Side-chain substitutions in a nanobody against a DUF1330 protein

The target is a DUF1330 domain-containing protein from the Bacteroidota/Chlorobiota group, and the sequence used here may be just one domain of it. The site is a largely helical surface bordered by strands, where lysines and other polar residues mix with hydrophobic ones.

Target sequence: MKNYIITQFIFLNEGKEEDFLQYEEAVLPLLKNHNGLLRWRIRPDKENIIHPAGDEQPFEIHIVYFDSKDDFLAYKNDPERLKHTGLAESAVKKIILIESEGTNRNEK

Starting nanobody: QVQLQESGGGLVQAGGSLRLSCAASGNTFSITFMGWYRQAPGKEREFVAGIVNGRPIYADSVKGRFTISRDNAKNTVYLQMNSLKPEDTAVYYCAALLESSLLFYWGQGTQVTVSS

This is the structural model for those sequences.
Amino acid sequence: MKNYIITQFIFLNEGKEEDFLQYEEAVLPLLKNHNGLLRWRIRPDKENIIHPAGDEQPFEIHIVYFDSKDDFLAYKNDPERLKHTGLAESAVKKIILIESEGTNRNEK
Amino acid sequence: QVQLQESGGGLVQAGGSLRLSCAASGNTFSITFMGWYRQAPGKEREFVAGIVNGRPIYADSVKGRFTISRDNAKNTVYLQMNSLKPEDTAVYYCAALLESSLLFYWGQGTQVTVSS
Repeated sequence: MKNYIITQFIFLNEGKEEDFLQYEEAVLPLLKNHNGLLRWRIRPDKENIIHPAGDEQPFEIHIVYFDSKDDFLAYKNDPERLKHTGLAESAVKKIILIESEGTNRNEK
Repeated sequence: QVQLQESGGGLVQAGGSLRLSCAASGNTFSITFMGWYRQAPGKEREFVAGIVNGRPIYADSVKGRFTISRDNAKNTVYLQMNSLKPEDTAVYYCAALLESSLLFYWGQGTQVTVSS
């Protein structure tokens, strides 16, 4: 079972949503080449964020499962991902990233 | 935690050559990628060439003309740019990716201008 979990809160520069979506279209398909699974891709509405810590709202929240940390590192360093970094650099304001390990705990 | 210092930019005629250098300092042992990106006015920053775990990779537009190399002892990458074209005119940025980071550390950039 997949043991390495990456959670990202992705904040964009104003007006850069299309550039970011182009980036995602190019790089998210690469996950399968590195034992990665995009488990959740969430685009929250501002009205549904009940207790924000400030005025900033994430554009998307991603939860990605990898078999291992090495698989995540391989995805991160994938030459095709690296070639599209210019789109990400212009679009992304900041990322809050949480790395965790664990087992699936919805069993009894 | 990593600083990048670029050098070697300048003005050159089409068909000429330049060699860029980027020296990394700080916590360099965790660098998994070093490379070069470029940005022309009004355009997005685009990938040029890089080294990931010792293996060079190139953008199609520069393949065969540019060569990237790394001196691990000096934590320095070099970009040899041959057969330069006016389309290569841009600010060239050195970039590094650490094992612990999703976003790049960037140099300040060095201007390359190729005149016809």

All structures and binding effects described here come from a model and are not laboratory results. Residues are numbered sequentially along each chain, not by an antibody scheme.

The nanobody approaches with all three CDR loops and part of its framework. Each mutant is built on and compared with the template, the best design up to that point. Substitutions are always in the nanobody, and the residues they contact belong to the target.

The first mutant is Ser101→Tyr in CDR3, where the serine makes a backbone hydrogen bond to target Lys76. Predicted binding is weaker, and the model cannot place the nanobody with confidence. Tyrosine could make the same backbone bond, so its bulk may be the problem.

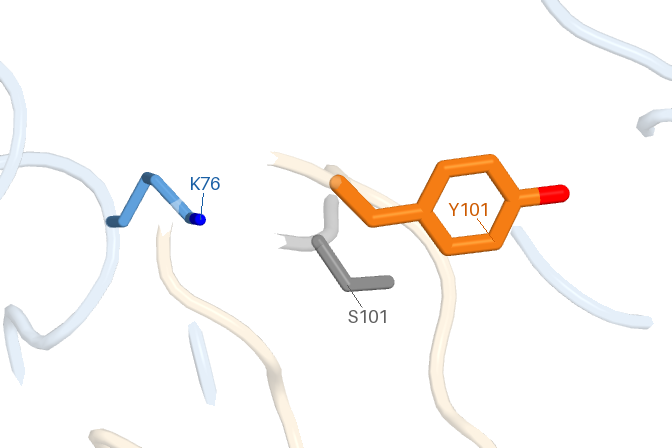
Ser101→Tyr near target Lys76, with the old side chain in gray, the new one in orange and the target in blue. Here and below, any dashes link polar atoms that lie close in one sampled model; the description keeps to bonds found in a majority of the models.

Next comes Phe33→His + Ser100→Asp + Leu102→Val. Phe33 in CDR1 rests on target Leu82, while in CDR3 Ser100 grazes Lys76 and Leu102 lies against Gln8, Phe72, Lys76 and Leu97. Predicted affinity is about unchanged, so the template stays. His33 still meets Leu82, Val102 contacts Phe72, Ile95 and Leu97, and Asp100 only brushes Lys76 despite their opposite charges.

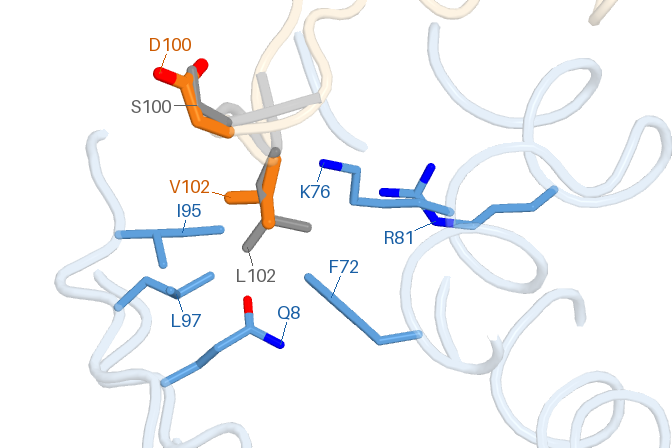
Leu102→Val and Ser100→Asp with target Gln8, Phe72, Lys76, Arg81, Ile95 and Leu97.

Thr32→Tyr replaces a CDR1 residue that hydrogen bonds to target Asn77. Predicted affinity falls sharply, and no reliable docking emerges. Both side chains carry a hydroxyl, but tyrosine holds it much farther out, on a ring that probably does not fit here.

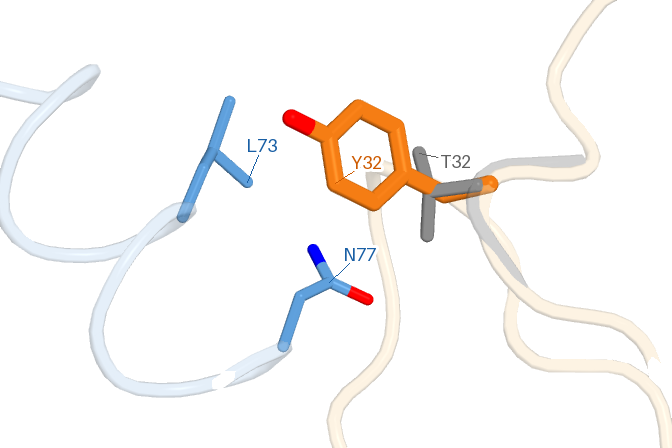
Thr32→Tyr, laid onto the earlier design's pose, with target Leu73 and Asn77.

In Phe29→Asp + Ser100→Gly + Phe104→Leu, Phe29 of CDR1 has no consistent partner, Ser100 skims target Lys76, and Phe104 of CDR3 covers Leu82 and Thr85. The mutant is level with the template by the score and is not kept. Asp29 stays off the interface, Gly100 makes only glancing contacts, and Leu104 retains Thr85 alone. A flat result can conceal effects that cancel.

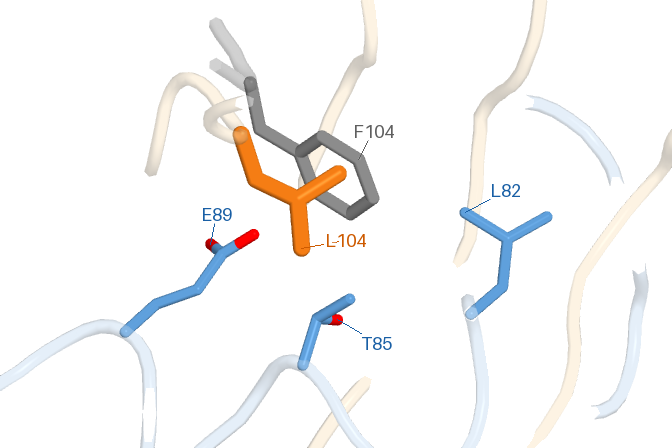
Phe104→Leu with target Leu82, Thr85 and Glu89.

Leu97→Val alters a CDR3 side chain that leans on target Lys76. Predicted binding is much weaker, and the binding mode becomes uncertain. Valine is shorter and branches right beside the backbone, so it may miss the lysine's hydrocarbon stem or distort the loop.

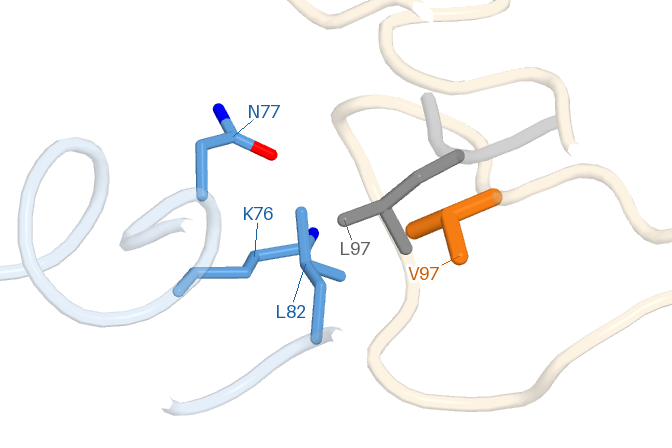
Leu97→Val with target Lys76, Asn77 and Leu82.

Glu99→Phe changes a CDR3 residue that contacts target Leu73 and makes a backbone hydrogen bond to Lys76. This mutant is inferior by the score and has no dependable modelled position. A ring might seem a good partner for leucine, but an acid may better suit a surface flanked by target Lys69 and Lys76.

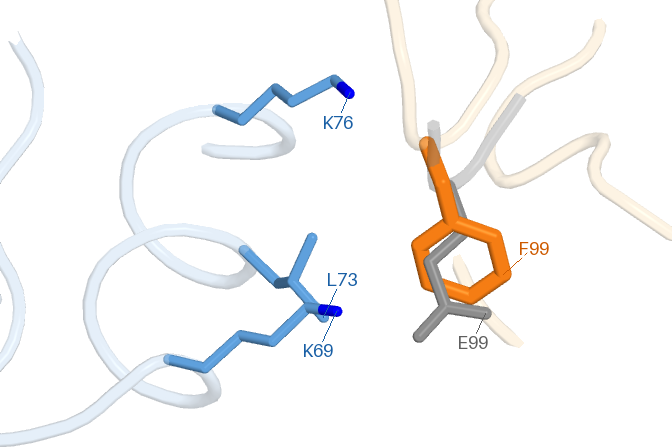
Glu99→Phe with target Lys69, Leu73 and Lys76.

Thr32→Gln + Phe33→Ile changes both the hydrogen-bond partner of target Asn77 and the ring on Leu82. Predicted affinity drops steeply, and the model settles on no clear complex. The longer side chain at 32, the missing ring at 33, or both could be responsible.

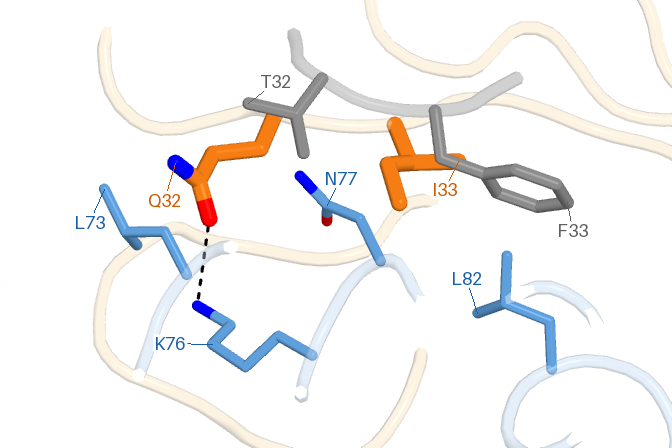
Thr32→Gln and Phe33→Ile with target Leu73, Lys76, Asn77 and Leu82.

Leu97→Gln returns to the leucine beside target Lys76. Predicted binding holds steady, and the template is retained. Gln97 preserves the contact, although nanobody Thr32 loses its bond to Asn77. Unlike valine, glutamine is unbranched next to the backbone, which suggests that shape and reach matter more here than hydrophobicity.

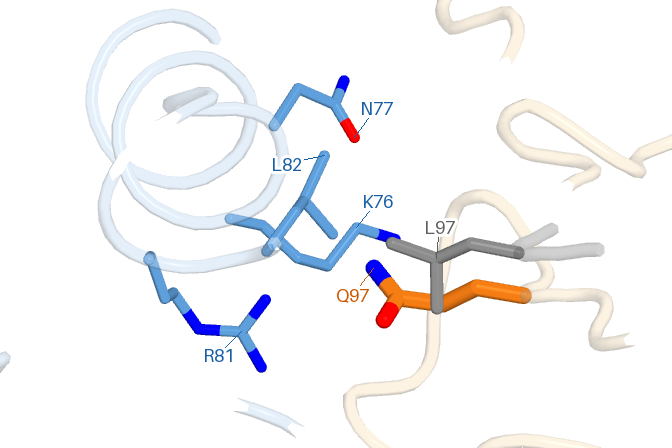
Leu97→Gln with target Lys76, Asn77, Arg81 and Leu82.

Phe104→Leu now appears alone, replacing the ring over target Leu82 and Thr85. Predicted affinity rises, and this mutant becomes the template. Leu104 touches only Thr85, while nanobody framework Arg45 gains a salt bridge to target Glu89. The smaller side chain may let the surfaces settle together more comfortably. Its earlier companions, Asp29 and Gly100, apparently masked the benefit.

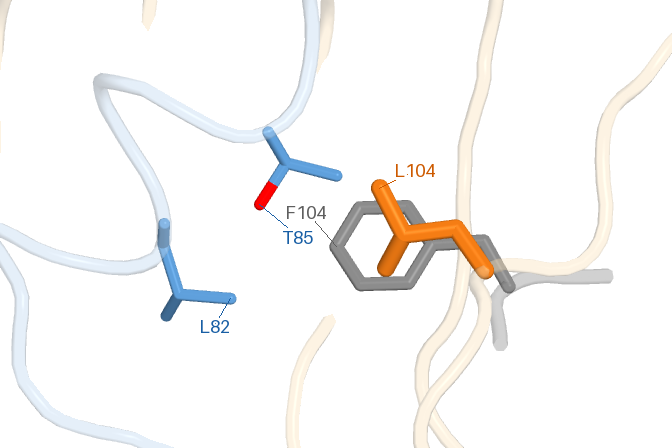
Phe104→Leu with target Leu82 and Thr85.

Phe33→Leu makes the same exchange in CDR1, at the ring resting on target Leu82. The mutant is far inferior by the score, and its placement is unreliable. Since a mutant carrying histidine was tolerated, this position seems to need a flat ring more than a merely greasy side chain.

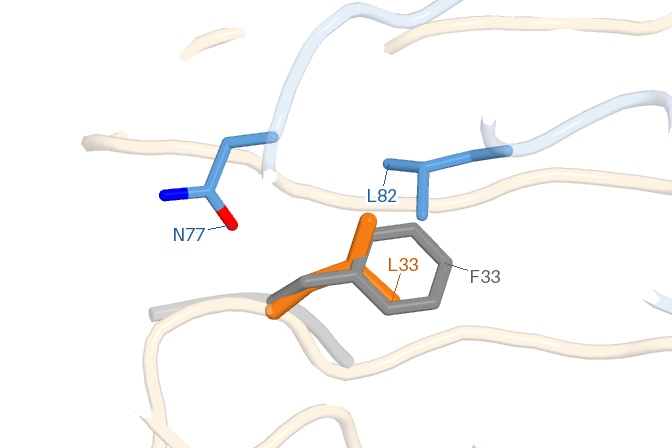
Phe33→Leu with target Asn77 and Leu82.

Phe33→Tyr + Leu102→Val changes that ring along with the leucine that, in this template, touches target Gln8, Phe72 and Lys76. Predicted binding is stronger, and both substitutions enter the template. Tyr33 keeps the Leu82 contact. Val102 meets Phe72, Lys76, Ile95 and Leu97 and makes a backbone hydrogen bond to Arg81. Compact valine may nestle better into this hydrophobic patch, but neither substitution is tested alone, so the credit is shared.

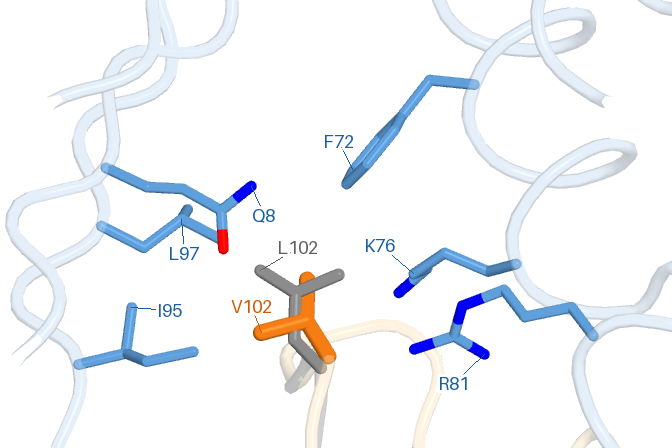
Leu102→Val with target Gln8, Phe72, Lys76, Arg81, Ile95 and Leu97.

Leu104→His replaces the leucine against target Thr85. Predicted affinity falls a long way. His104 still touches Thr85, nanobody Tyr37 joins it, and nanobody Glu99 gains a salt bridge to Lys69, while Val102 loses Lys76. These contacts do not explain so large a drop. A rigid, polar ring may simply be awkward here.

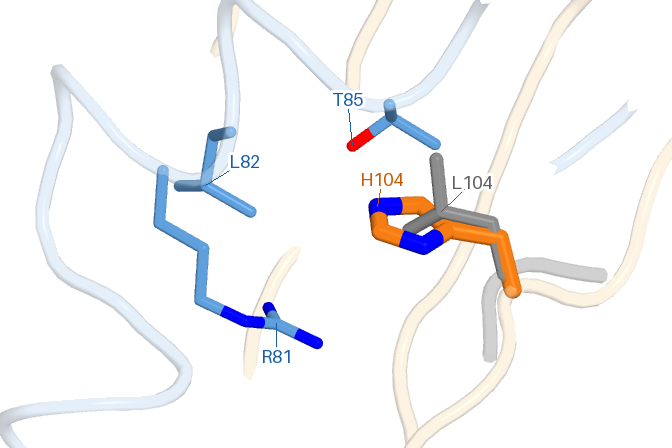
Leu104→His with target Arg81, Leu82 and Thr85.

Ile57→Thr + Leu97→Ile + Ser101→Gly involves the CDR2 contact with target Pro79 and two CDR3 contacts with Lys76. Predicted binding is far weaker, with no trustworthy arrangement of the chains. Isoleucine branches beside the backbone as valine does, making position 97 a suspect, though a more polar residue at 57 or a floppier loop could also contribute.

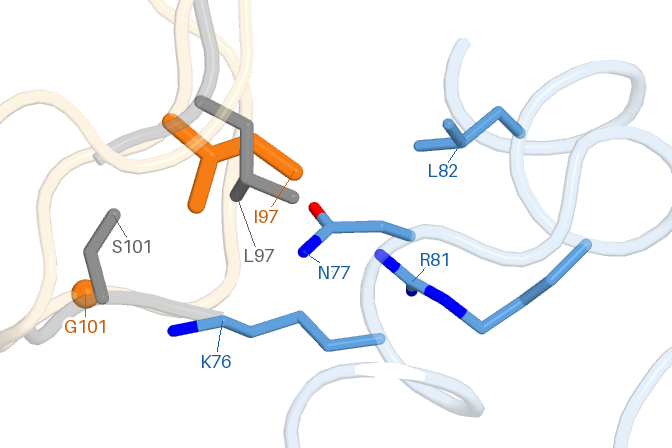
Leu97→Ile and Ser101→Gly with target Lys76, Asn77, Arg81 and Leu82.

Tyr33→Phe + Glu99→Arg alters the ring on target Leu82 and the acid beside Leu73 and Lys76. The pair is inferior by the score, although both new residues keep their predecessors' contacts. A positive charge near the target's lysines is a plausible cause, but the lost tyrosine hydroxyl may also matter.

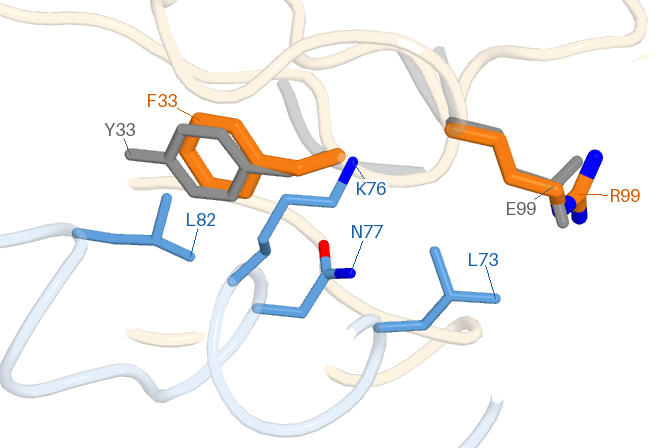
Glu99→Arg and Tyr33→Phe with target Leu73, Lys76, Asn77 and Leu82.

In Tyr58→Phe + Leu98→Glu, the CDR2 tyrosine brushes target Lys83 and the CDR3 leucine makes a backbone hydrogen bond to Lys76. Predicted affinity hardly moves, and neither substitution is kept. Phe58 remains peripheral, Glu98 only grazes Lys76, and nanobody Val52 picks up Leu82. Neither replaced side chain appears central to the interface.

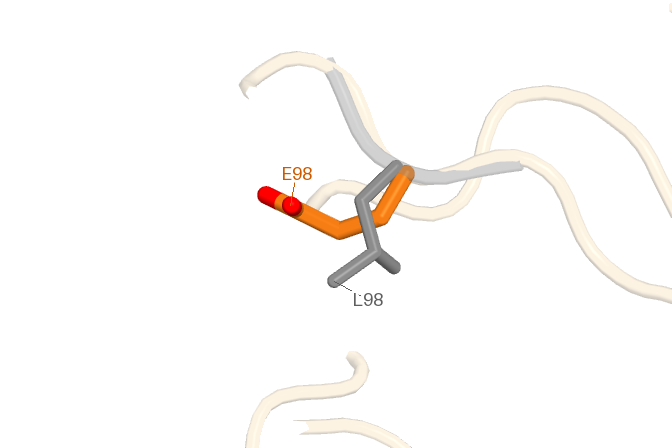
Leu98→Glu, with no target residue near enough to be drawn.

Leu104→Ala trims the side chain facing target Thr85. Predicted binding is comparable, so leucine stays. Ala104 scarcely reaches Thr85, nanobody Arg45 loses its salt bridge, and nanobody Leu97 and Val102 leave Lys76. Tyr37 and Glu99 gain the same contacts as in the histidine mutant. That comparison suggests position 104 tolerates empty space better than a ring.

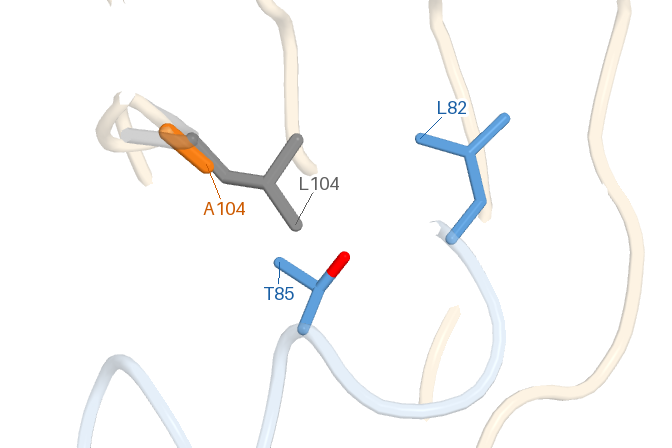
Leu104→Ala with target Leu82 and Thr85.

Leu97→Lys again changes the leucine against target Lys76. The mutant is greatly inferior by the score, and the model finds no convincing orientation. Lysine has the reach that valine lacks, but unlike glutamine it brings a positive charge, which Lys76 and nearby Arg81 would probably repel.

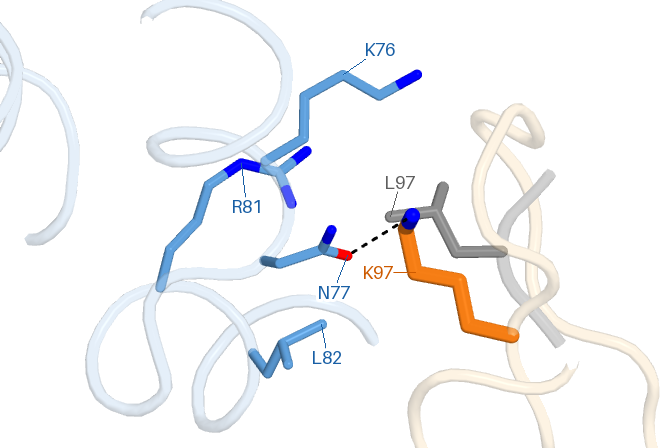
Leu97→Lys with target Lys76, Asn77, Arg81 and Leu82.

Asn53→Phe + Ile57→Tyr + Leu104→Val combines a CDR2 asparagine that has no stable contact, the isoleucine on target Pro79 and the leucine on Thr85. Predicted affinity rises, and all three are carried forward. Phe53 now lies against Asn77, Tyr57 against Pro79 and Val104 against Thr85. Nanobody Tyr37 and Trp106 also reach Thr85, while the Arg45 salt bridge disappears. Rings stack well on amides and prolines, and valine may make room for its framework neighbours, but the individual contributions cannot be separated.

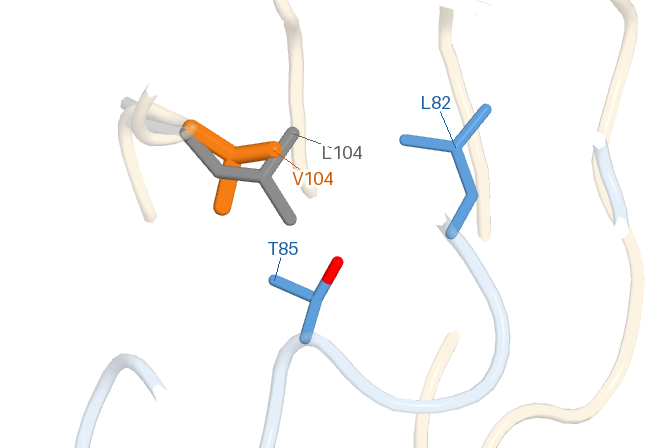
Leu104→Val with target Leu82 and Thr85.

This last template is the best design overall, carrying Phe33→Tyr + Asn53→Phe + Ile57→Tyr + Leu102→Val + Phe104→Val. Its interface is modelled with confidence, and its predicted binding is far stronger than that of the starting nanobody.

Final nanobody: QVQLQESGGGLVQAGGSLRLSCAASGNTFSITYMGWYRQAPGKEREFVAGIVFGRPYYADSVKGRFTISRDNAKNTVYLQMNSLKPEDTAVYYCAALLESSVLVYWGQGTQVTVSS

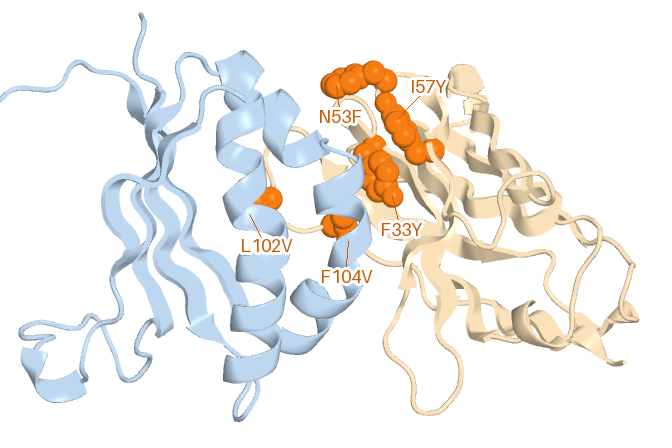
The final complex, with the target in pale blue, the nanobody in pale orange and the side chains that differ from the start as orange spheres.

The predictions favor a binder that surrounds target Lys76 with CDR3 residues 97, 99 and 101. Position 97 suits an uncharged side chain of leucine's or glutamine's shape, 99 does best as glutamate, and 101 as serine. They also favor small, polar Thr32 by target Asn77 and an aromatic ring at 33 over Leu82. Position 104 prefers a modest aliphatic side chain against Thr85, with framework Tyr37 and Trp106 alongside. Valine at 102 on the hydrophobic patch around Phe72 and rings at 53 and 57 over Asn77 and Pro79 are favored too, though only as parts of combinations.

By the same predictions, the things to avoid are bulk at 32 and 101, loss of the ring at 33, rings at 99 and 104, branching next to the backbone at 97, and added positive charge near target Lys76. Salt bridges come and go without tracking predicted affinity, so side-chain fit appears to be the better guide on this surface.